Nanobody substitutions against a SnoaL-like protein

The starting design is a 113-residue nanobody that sits against a largely helical patch of its target, a SnoaL-like protein from Promicromonosporaceae.

Target sequence: MTTTRLSAHDLIDGWGRLWNGELGLAPWLVTDDFTIRFGNPALAADADALRGPEALAEFIGAFRAGRDGLRYATTVERSGPGHAVCVWRADDDAAGVRVGGIDVFDLGDDGRAAHVWSVTAGRPLA

Starting nanobody: EVQLVESGGGVVQPGGSLRLSCVASRIDVSLSIMAWYRQTPGNQRDWLATIFRKGSTYYADSVKGRFTVSRDNAKNTVYLQMNSLRPEDTALYYCRDETYNYWGQGTLVTVSS

Structure prediction before any mutation:
């Protein structure tokens, strides 16, 4: 019997909203013991120790400070038992930013993300 | 048994205001992440606002600037102040304890044009 409260589609949609600044969404999307690993060295030192939704919201809020024009969009979604994947892009026309990446979600029993592997590419991938 | 009881819903004209209350029992709202959601018929519950343990508040883009979440720890109560209400705000409004995964029963807000 599944206890899923959150579909992979809704998780990925909410993840985009979270990174676009709807920071209070974090407890809906991630587990209480949530962790994340970034391939981007600029993020790794601050992120490796974060745990749970409140720390995630604070981290993203700090990251977005000074990046007001940065906007994320999901371009590809895939999912299977216990995992989900999105291909994303981020743009900030004023700052000349055009990047992409791939996030892999390890899911908890209720469909919230328990762990995320996040790799940033120097250009959009899709 | 933990209970979250919402109240303060009702019928209001567009542009009006309402304040919703969520009274908690058997949990301490100051030790929980608390949130408000709403639901229209045939749709999933939609997140509106969160107040974290530290008191930081965050809002969905659709309600930012119009809604304010707050907490009174002495009364073990969370509030949602809703201003500049619109017909699309018509919904059943729920309080949620995000830390322990409890929902209230909901309170109906109708914004009639």
């Amino acid at each position: 019997m599944t206890t899923t409260r959150l579909s992979a589609h809704d998780l990925i949609d909410g993840w985009g909203r979270l990174w676009n600044g709807e920071l209070g969404l974090a407890p809906w999307l991630v587990t209480d013991d949530f962790t994340i690993r970034f391939g981007n060295p600029a993020l790794a030192a601050d992120a490796d120790a974060l745990r749970g939704p409140e720390a995630l919201a604070e981290f993203i809020g700090a990251f977005r400070a000074g990046r007001d024009g940065l906007r994320y969009a999901t371009t590809v979604e895939r999912s299977g038992p216990g995992h989900a994947v999105c291909v994303w892009r981020a743009d900030d026309d004023a700052a000349g930013v055009r990047v992409g990446g791939i996030d892999v979600f390890d899911l908890g029993d209720d469909g919230r993300a328990a762990h995320v592997w996040s790799v940033t590419a120097g250009r959009p991938l899709a | 048994e933990v209970q979250l009881v919402e109240s303060g819903g009702g019928v209001v004209q567009p542009g009006g205001s309402l304040r919703l209350s969520c009274v908690a029992s058997r949990i301490d709202v100051s030790l929980s992440i608390m949130a408000w959601y709403r639901q229209t018929p045939g749709n999933q519950r939609d997140w509106l606002a969160t107040i974290f343990r530290k008191g930081s508040t965050y809002y969905a883009d659709s309600v930012k600037g119009r809604f304010t979440v707050s907490r009174d720890n002495a009364k073990n109560t969370v509030y949602l102040q809703m201003n500049s209400l619109r017909p699309e705000d018509t919904a059943l409004y729920y309080c949620r304890d995000e830390t322990y995964n409890y929902w209230g029963q909901g309170t109906l807000v109708t914004v009639s044009s």

Numbering is sequential along each chain and follows no antibody scheme. The binder's CDR2 loop spans target Leu23, Gly24 and Pro27 and the helix carrying Glu54, Ala57 and Glu58. CDR1 also touches target Pro27, while CDR3 and the framework gather around target Trp28. Other framework residues reach target Glu22, Gly24 and Leu25.

All structures and binding changes here come from a model's predictions, not from measurements. Each mutant is compared with the baseline, the best design so far.

1. Assume p.Thr99Tyr is introduced into the binder. Is binding to the target expected to drop? Prediction: Yes, it drops. Thr99, in CDR3, only grazes target Asp32. With tyrosine there, the binder cannot be placed reliably, so its new contacts are unknown. The large ring may be hard to accommodate. Thr99 stays.

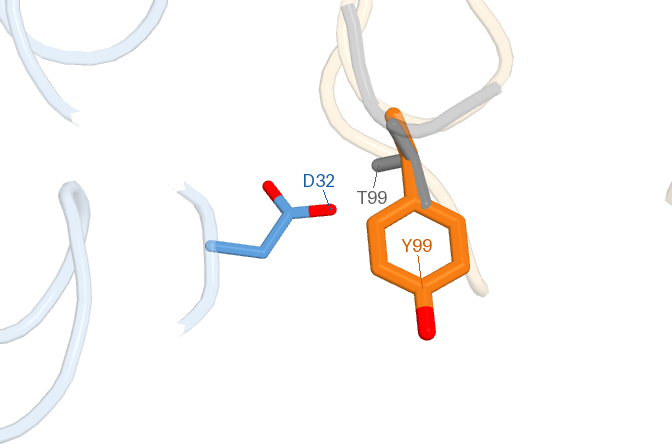
The p.Thr99Tyr site, with the old side chain in gray, the new one in orange and target Asp32 in blue. Here and below, any dashes link polar atoms that lie close in one sampled model; only those that persist from model to model count as bonds in the text.

2. Does p.Phe52Asn improve binding to the target? Prediction: No, it makes binding far worse. Phe52, in CDR2, rests against target Gly24, Pro27, Glu54 and Ala57, bridging two helical segments. The mutant has no dependable binding position, perhaps because a small polar amide cannot replace the ring's broad packing surface. The baseline is unchanged.

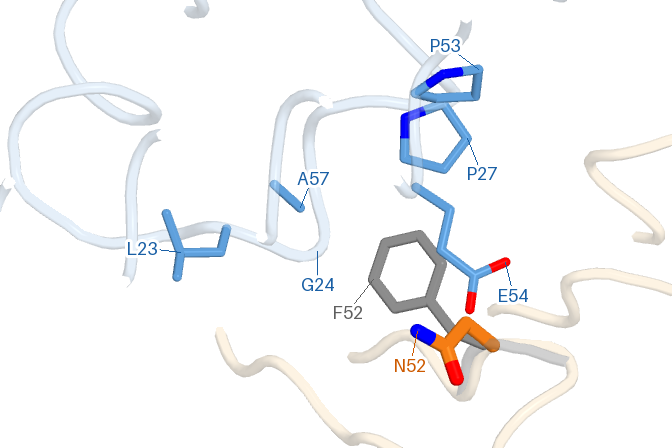
The p.Phe52Asn mutant laid onto the earlier design's pose, with target Gly24, Pro27, Glu54 and Ala57.

3. True or false: would p.Arg96Glu cost the binder some of its binding? Prediction: True, binding weakens. Arg96, in CDR3, lies against target Trp28 and near the like charge of target Arg5. Glutamate keeps the tryptophan contact and forms a salt bridge with that arginine, so the contacts alone do not explain the loss. Possibly the bridge fails to repay the cost of shielding a carboxylate from water. The substitution is dropped.

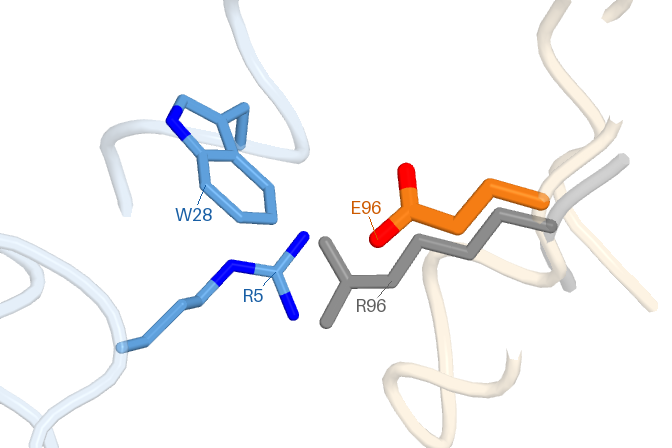
The p.Arg96Glu site with target Arg5 and Trp28.

4. How would you summarise the binding consequence of p.Phe52Tyr? Prediction: Enhanced binding. Tyrosine keeps the ring's contacts with target Gly24, Pro27, Glu54 and Ala57 and adds a hydrogen bond to the backbone of target Leu23. The hydroxyl probably anchors a ring that already fits. This mutant becomes the baseline.

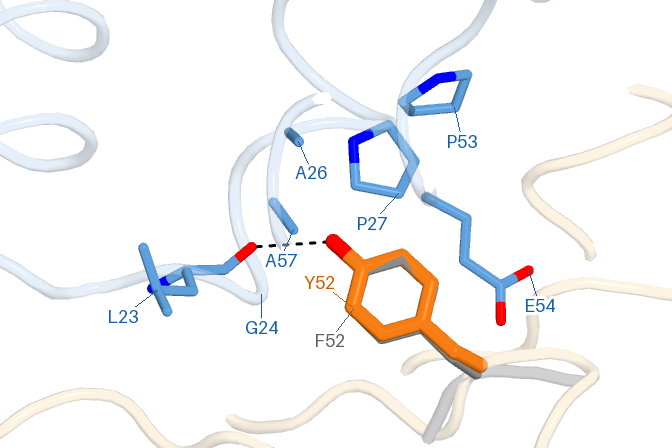
The p.Phe52Tyr site with target Leu23, Gly24, Pro27, Glu54 and Ala57.

5. Does p.Glu98Ala reduce binding to the target? Prediction: No, binding roughly holds. Both side chains at this CDR3 position touch target Pro27, suggesting that the carboxylate adds little in this design. Elsewhere, binder Gln44 gains a hydrogen bond to target Asp10, and binder Arg96 trades one positive neighbour, target Arg5, for another, target Arg112. With no clear gain, Glu98 stays.

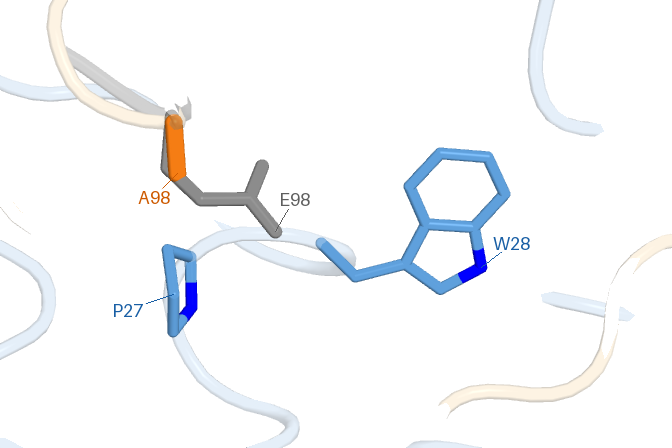
The p.Glu98Ala site with target Pro27 and Trp28.

6. Assume p.Tyr58Met is introduced. Is binding expected to drop? Prediction: Yes, it drops sharply. Binder Tyr58, in CDR2, covers target Leu23 and Gly24, whereas the methionine mutant yields no trustworthy arrangement of the complex. Glycine leaves the backbone accessible, and a flat ring plausibly covers it better than a flexible chain does. Tyr58 is kept.

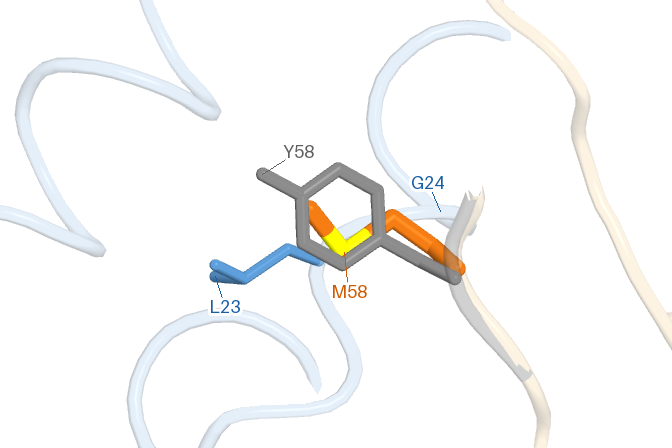
The p.Tyr58Met mutant laid onto the earlier design's pose, with target Leu23 and Gly24.

7. Does p.Arg96Val improve binding to the target? Prediction: Yes. Valine keeps the contact with target Trp28 and removes the positive charge near target Arg5, although binder Arg53 loses a backbone hydrogen bond to target Glu54. Glutamate also removes the repulsion yet fares worse, so the likely preference is for a compact, uncharged group beside the tryptophan. Val96 joins Tyr52 in the baseline.

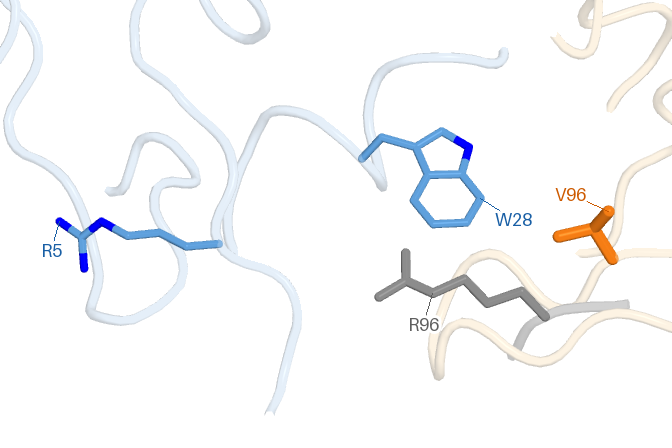
The p.Arg96Val site with target Arg5 and Trp28.

8. True or false: would p.Tyr52Phe cost the binder some of its binding? Prediction: True, some binding is lost. Removing the hydroxyl removes the hydrogen bond to target Leu23. The ring still meets target Glu54 and Ala57 but leaves Gly24 and Pro27, and binder Trp47 loses touch with target Leu25. This suggests that the hydroxyl helps seat the ring. Tyr52 stays.

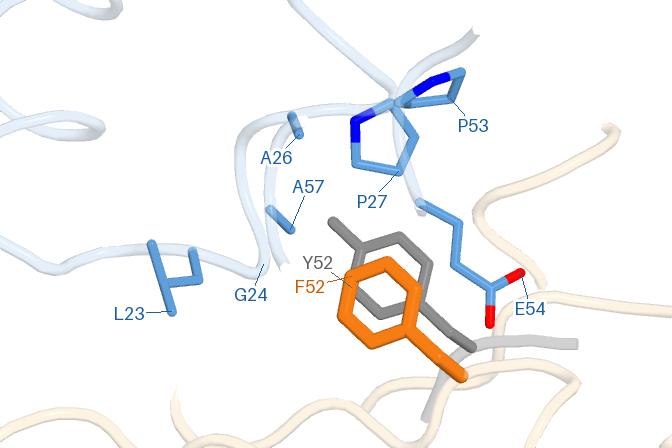
The p.Tyr52Phe site with target Leu23, Gly24, Pro27, Glu54 and Ala57.

9. What, in brief, does p.Glu98Ala do to binding now that the baseline carries Val96? Prediction: Greatly reduced binding. Here binder Glu98 touches target Pro27 and Trp28 and hydrogen-bonds to the latter. Alanine touches both but cannot make the bond, and the binder shifts on the target. The lost bond and the shift may both contribute. Glu98 is kept.

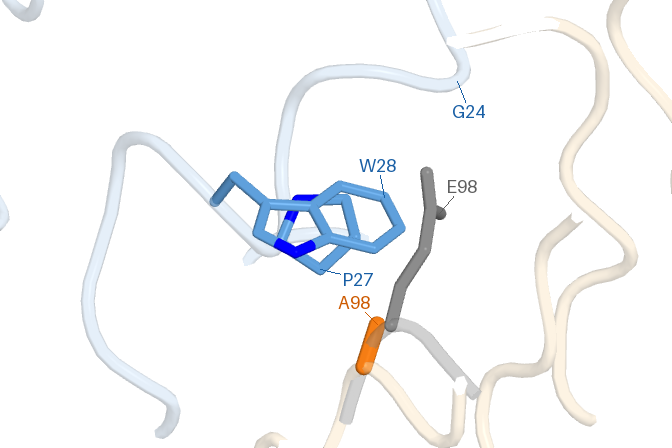
The p.Glu98Ala site with target Gly24, Pro27 and Trp28.

10. Does p.Arg53Lys reduce binding to the target? Prediction: No, it increases it. In this baseline, binder Arg53 in CDR2 makes only glancing contact with target Glu54. With lysine, the position forms a backbone hydrogen bond to that residue. Since the charge is unchanged, the gain may come from how the loop settles. Lys53 is carried forward with Tyr52 and Val96.

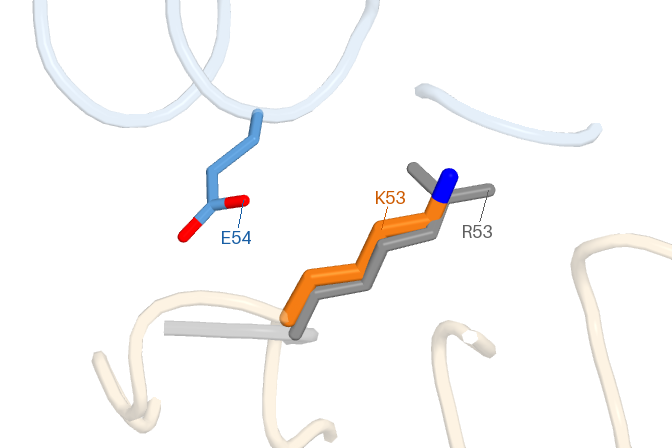
The p.Arg53Lys site with target Glu54.

11. Assume p.Glu98Ala is introduced into the baseline containing Lys53. Is binding expected to drop? Prediction: No, it stays about level. Alanine again keeps the contacts with target Pro27 and Trp28 and gives up the hydrogen bond, but this time without a notable shift of the binder. Loss of that bond alone therefore seems insufficient to explain mutant 9. The baseline retains Glu98.

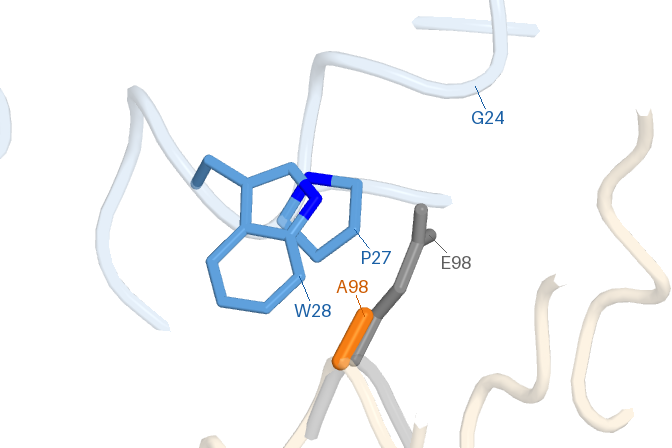
The p.Glu98Ala site with target Gly24, Pro27 and Trp28.

12. Does p.Tyr52Leu improve binding to the target? Prediction: No, it makes binding much worse. Binder Tyr52 bonds to the backbone of target Leu23 and lies against target Pro27, Glu54 and Ala57. With leucine, no convincing placement emerges. Leucine lacks both the flat ring and the hydroxyl, and hydrophobicity alone appears not to suffice. Tyr52 stays.

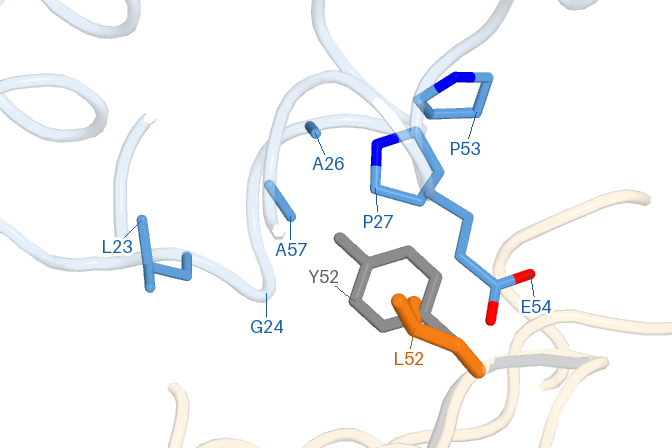
The p.Tyr52Leu mutant laid onto the earlier design's pose, with target Leu23, Pro27, Glu54 and Ala57.

13. True or false: would p.Ile33Tyr cost the binder some of its binding? Prediction: True, binding falls. Ile33, in CDR1, touches target Pro27, and tyrosine reaches target Pro53 as well. Binder Tyr52 also gains contact with that second proline, and binder Thr50 gains a hydrogen bond to the backbone of target Gly24. However, target Trp28 loses its hydrogen bonds with binder Tyr37 and Glu98 and its contact with binder Val96. The bulkier residue seems to gain contacts at the expense of more valuable ones. Ile33 is kept.

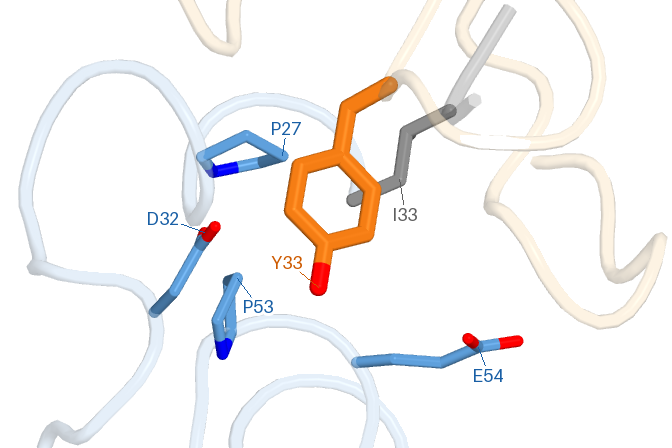
The p.Ile33Tyr site with target Pro27, Asp32, Pro53 and Glu54.

14. How would you sum up the effect of p.Tyr52Phe on binding with binder Lys53 in place? Prediction: Greatly reduced binding. Phenylalanine keeps the contacts with target Glu54 and Ala57 but loses the bond to target Leu23 and the contact with target Pro27. As in mutants 4 and 8, the comparison points to the value of the hydroxyl. Tyr52 remains.

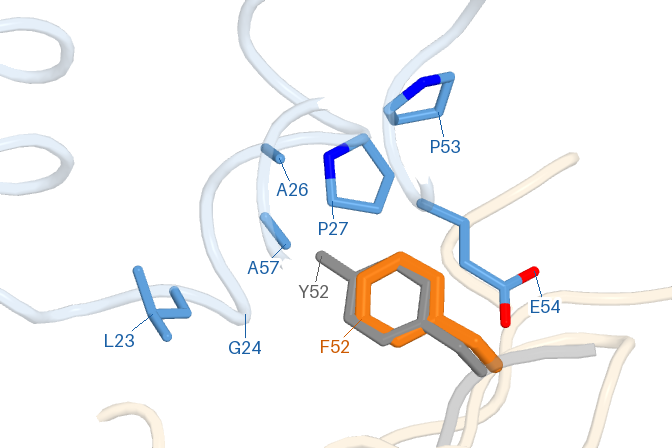
The p.Tyr52Phe site with target Leu23, Gly24, Pro27, Glu54 and Ala57.

15. Does p.Lys54Gln reduce binding to the target? Prediction: Yes, by a large margin. At this CDR2 position, lysine and glutamine both touch target Glu54 and make a backbone hydrogen bond to it, so direct contacts do not explain the loss. One possibility is weaker long-range attraction to the acidic target residues Glu54 and Glu58. Binder Lys54 stays.

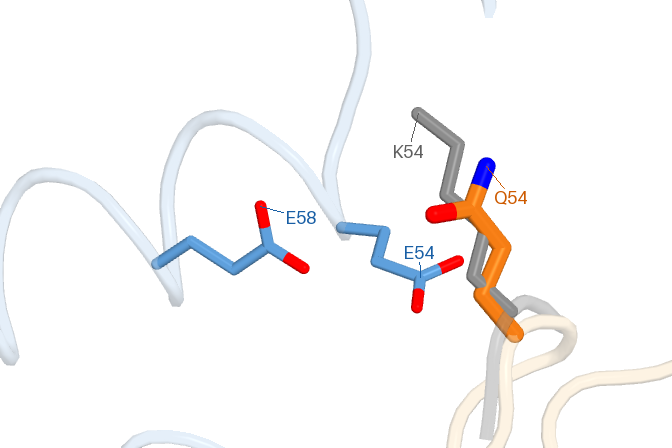
The p.Lys54Gln site with target Glu54 and Glu58.

16. Assume p.Asn101Thr is introduced. Is binding expected to drop? Prediction: Yes, it drops. Asn101, in CDR3, lies against target Met1 and Trp28, and so does threonine. The contacts leave the result unexplained, though threonine's branching near the backbone might suit the loop less well. Asn101 is kept.

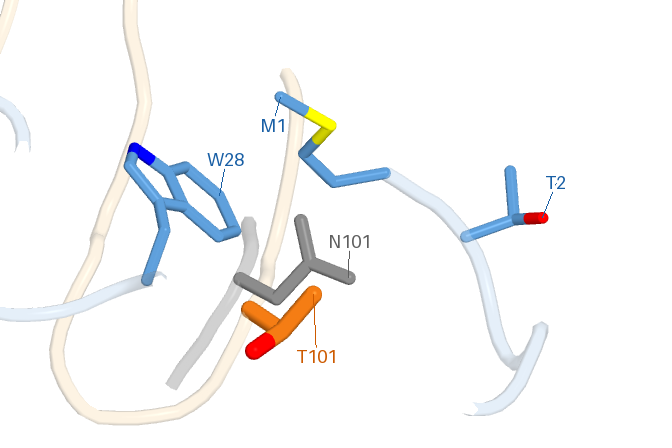
The p.Asn101Thr site with target Met1, Thr2 and Trp28.

The best design overall is mutant 10, which carries p.Phe52Tyr + p.Arg53Lys + p.Arg96Val. It is predicted to bind far better than the starting design, and its interface is modelled with moderate confidence.

Final nanobody: EVQLVESGGGVVQPGGSLRLSCVASRIDVSLSIMAWYRQTPGNQRDWLATIYKKGSTYYADSVKGRFTVSRDNAKNTVYLQMNSLRPEDTALYYCVDETYNYWGQGTLVTVSS

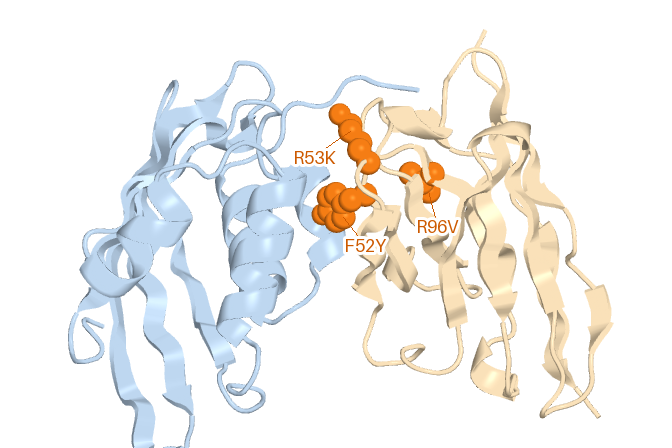
The whole final complex, with the target in pale blue, the binder in pale orange and the side chains changed by p.Phe52Tyr + p.Arg53Lys + p.Arg96Val as orange spheres.

The predictions favor a binder that holds two neighbouring parts of this target. The first is the surface formed by target Leu23, Gly24, Pro27, Glu54 and Ala57. Here they favor tyrosine at binder position 52, for its ring and its bond to the target backbone, and tyrosine over methionine at 58. Lysine is preferred at binder positions 53 and 54, facing the acidic helix. Binder Trp47 and Thr50 also cover target Gly24, though neither is tested by substitution.

The second part is target Trp28. Beside it, the predictions favor a small hydrophobic side chain at binder position 96 and asparagine over threonine at 101, with the untested framework residues Tyr37 and Trp103 completing the surroundings. Glutamate is the safer choice at binder position 98, since alanine ranges from neutral to very costly depending on the rest of the design.

On the binder, the predictions argue against a bulky tyrosine at 33 or 99, either charge at 96, loss of the ring at 52 or 58, and a neutral glutamine at 54. They also caution against judging a substitution by its new contacts alone, since an added salt bridge or extra packing can accompany weaker predicted binding.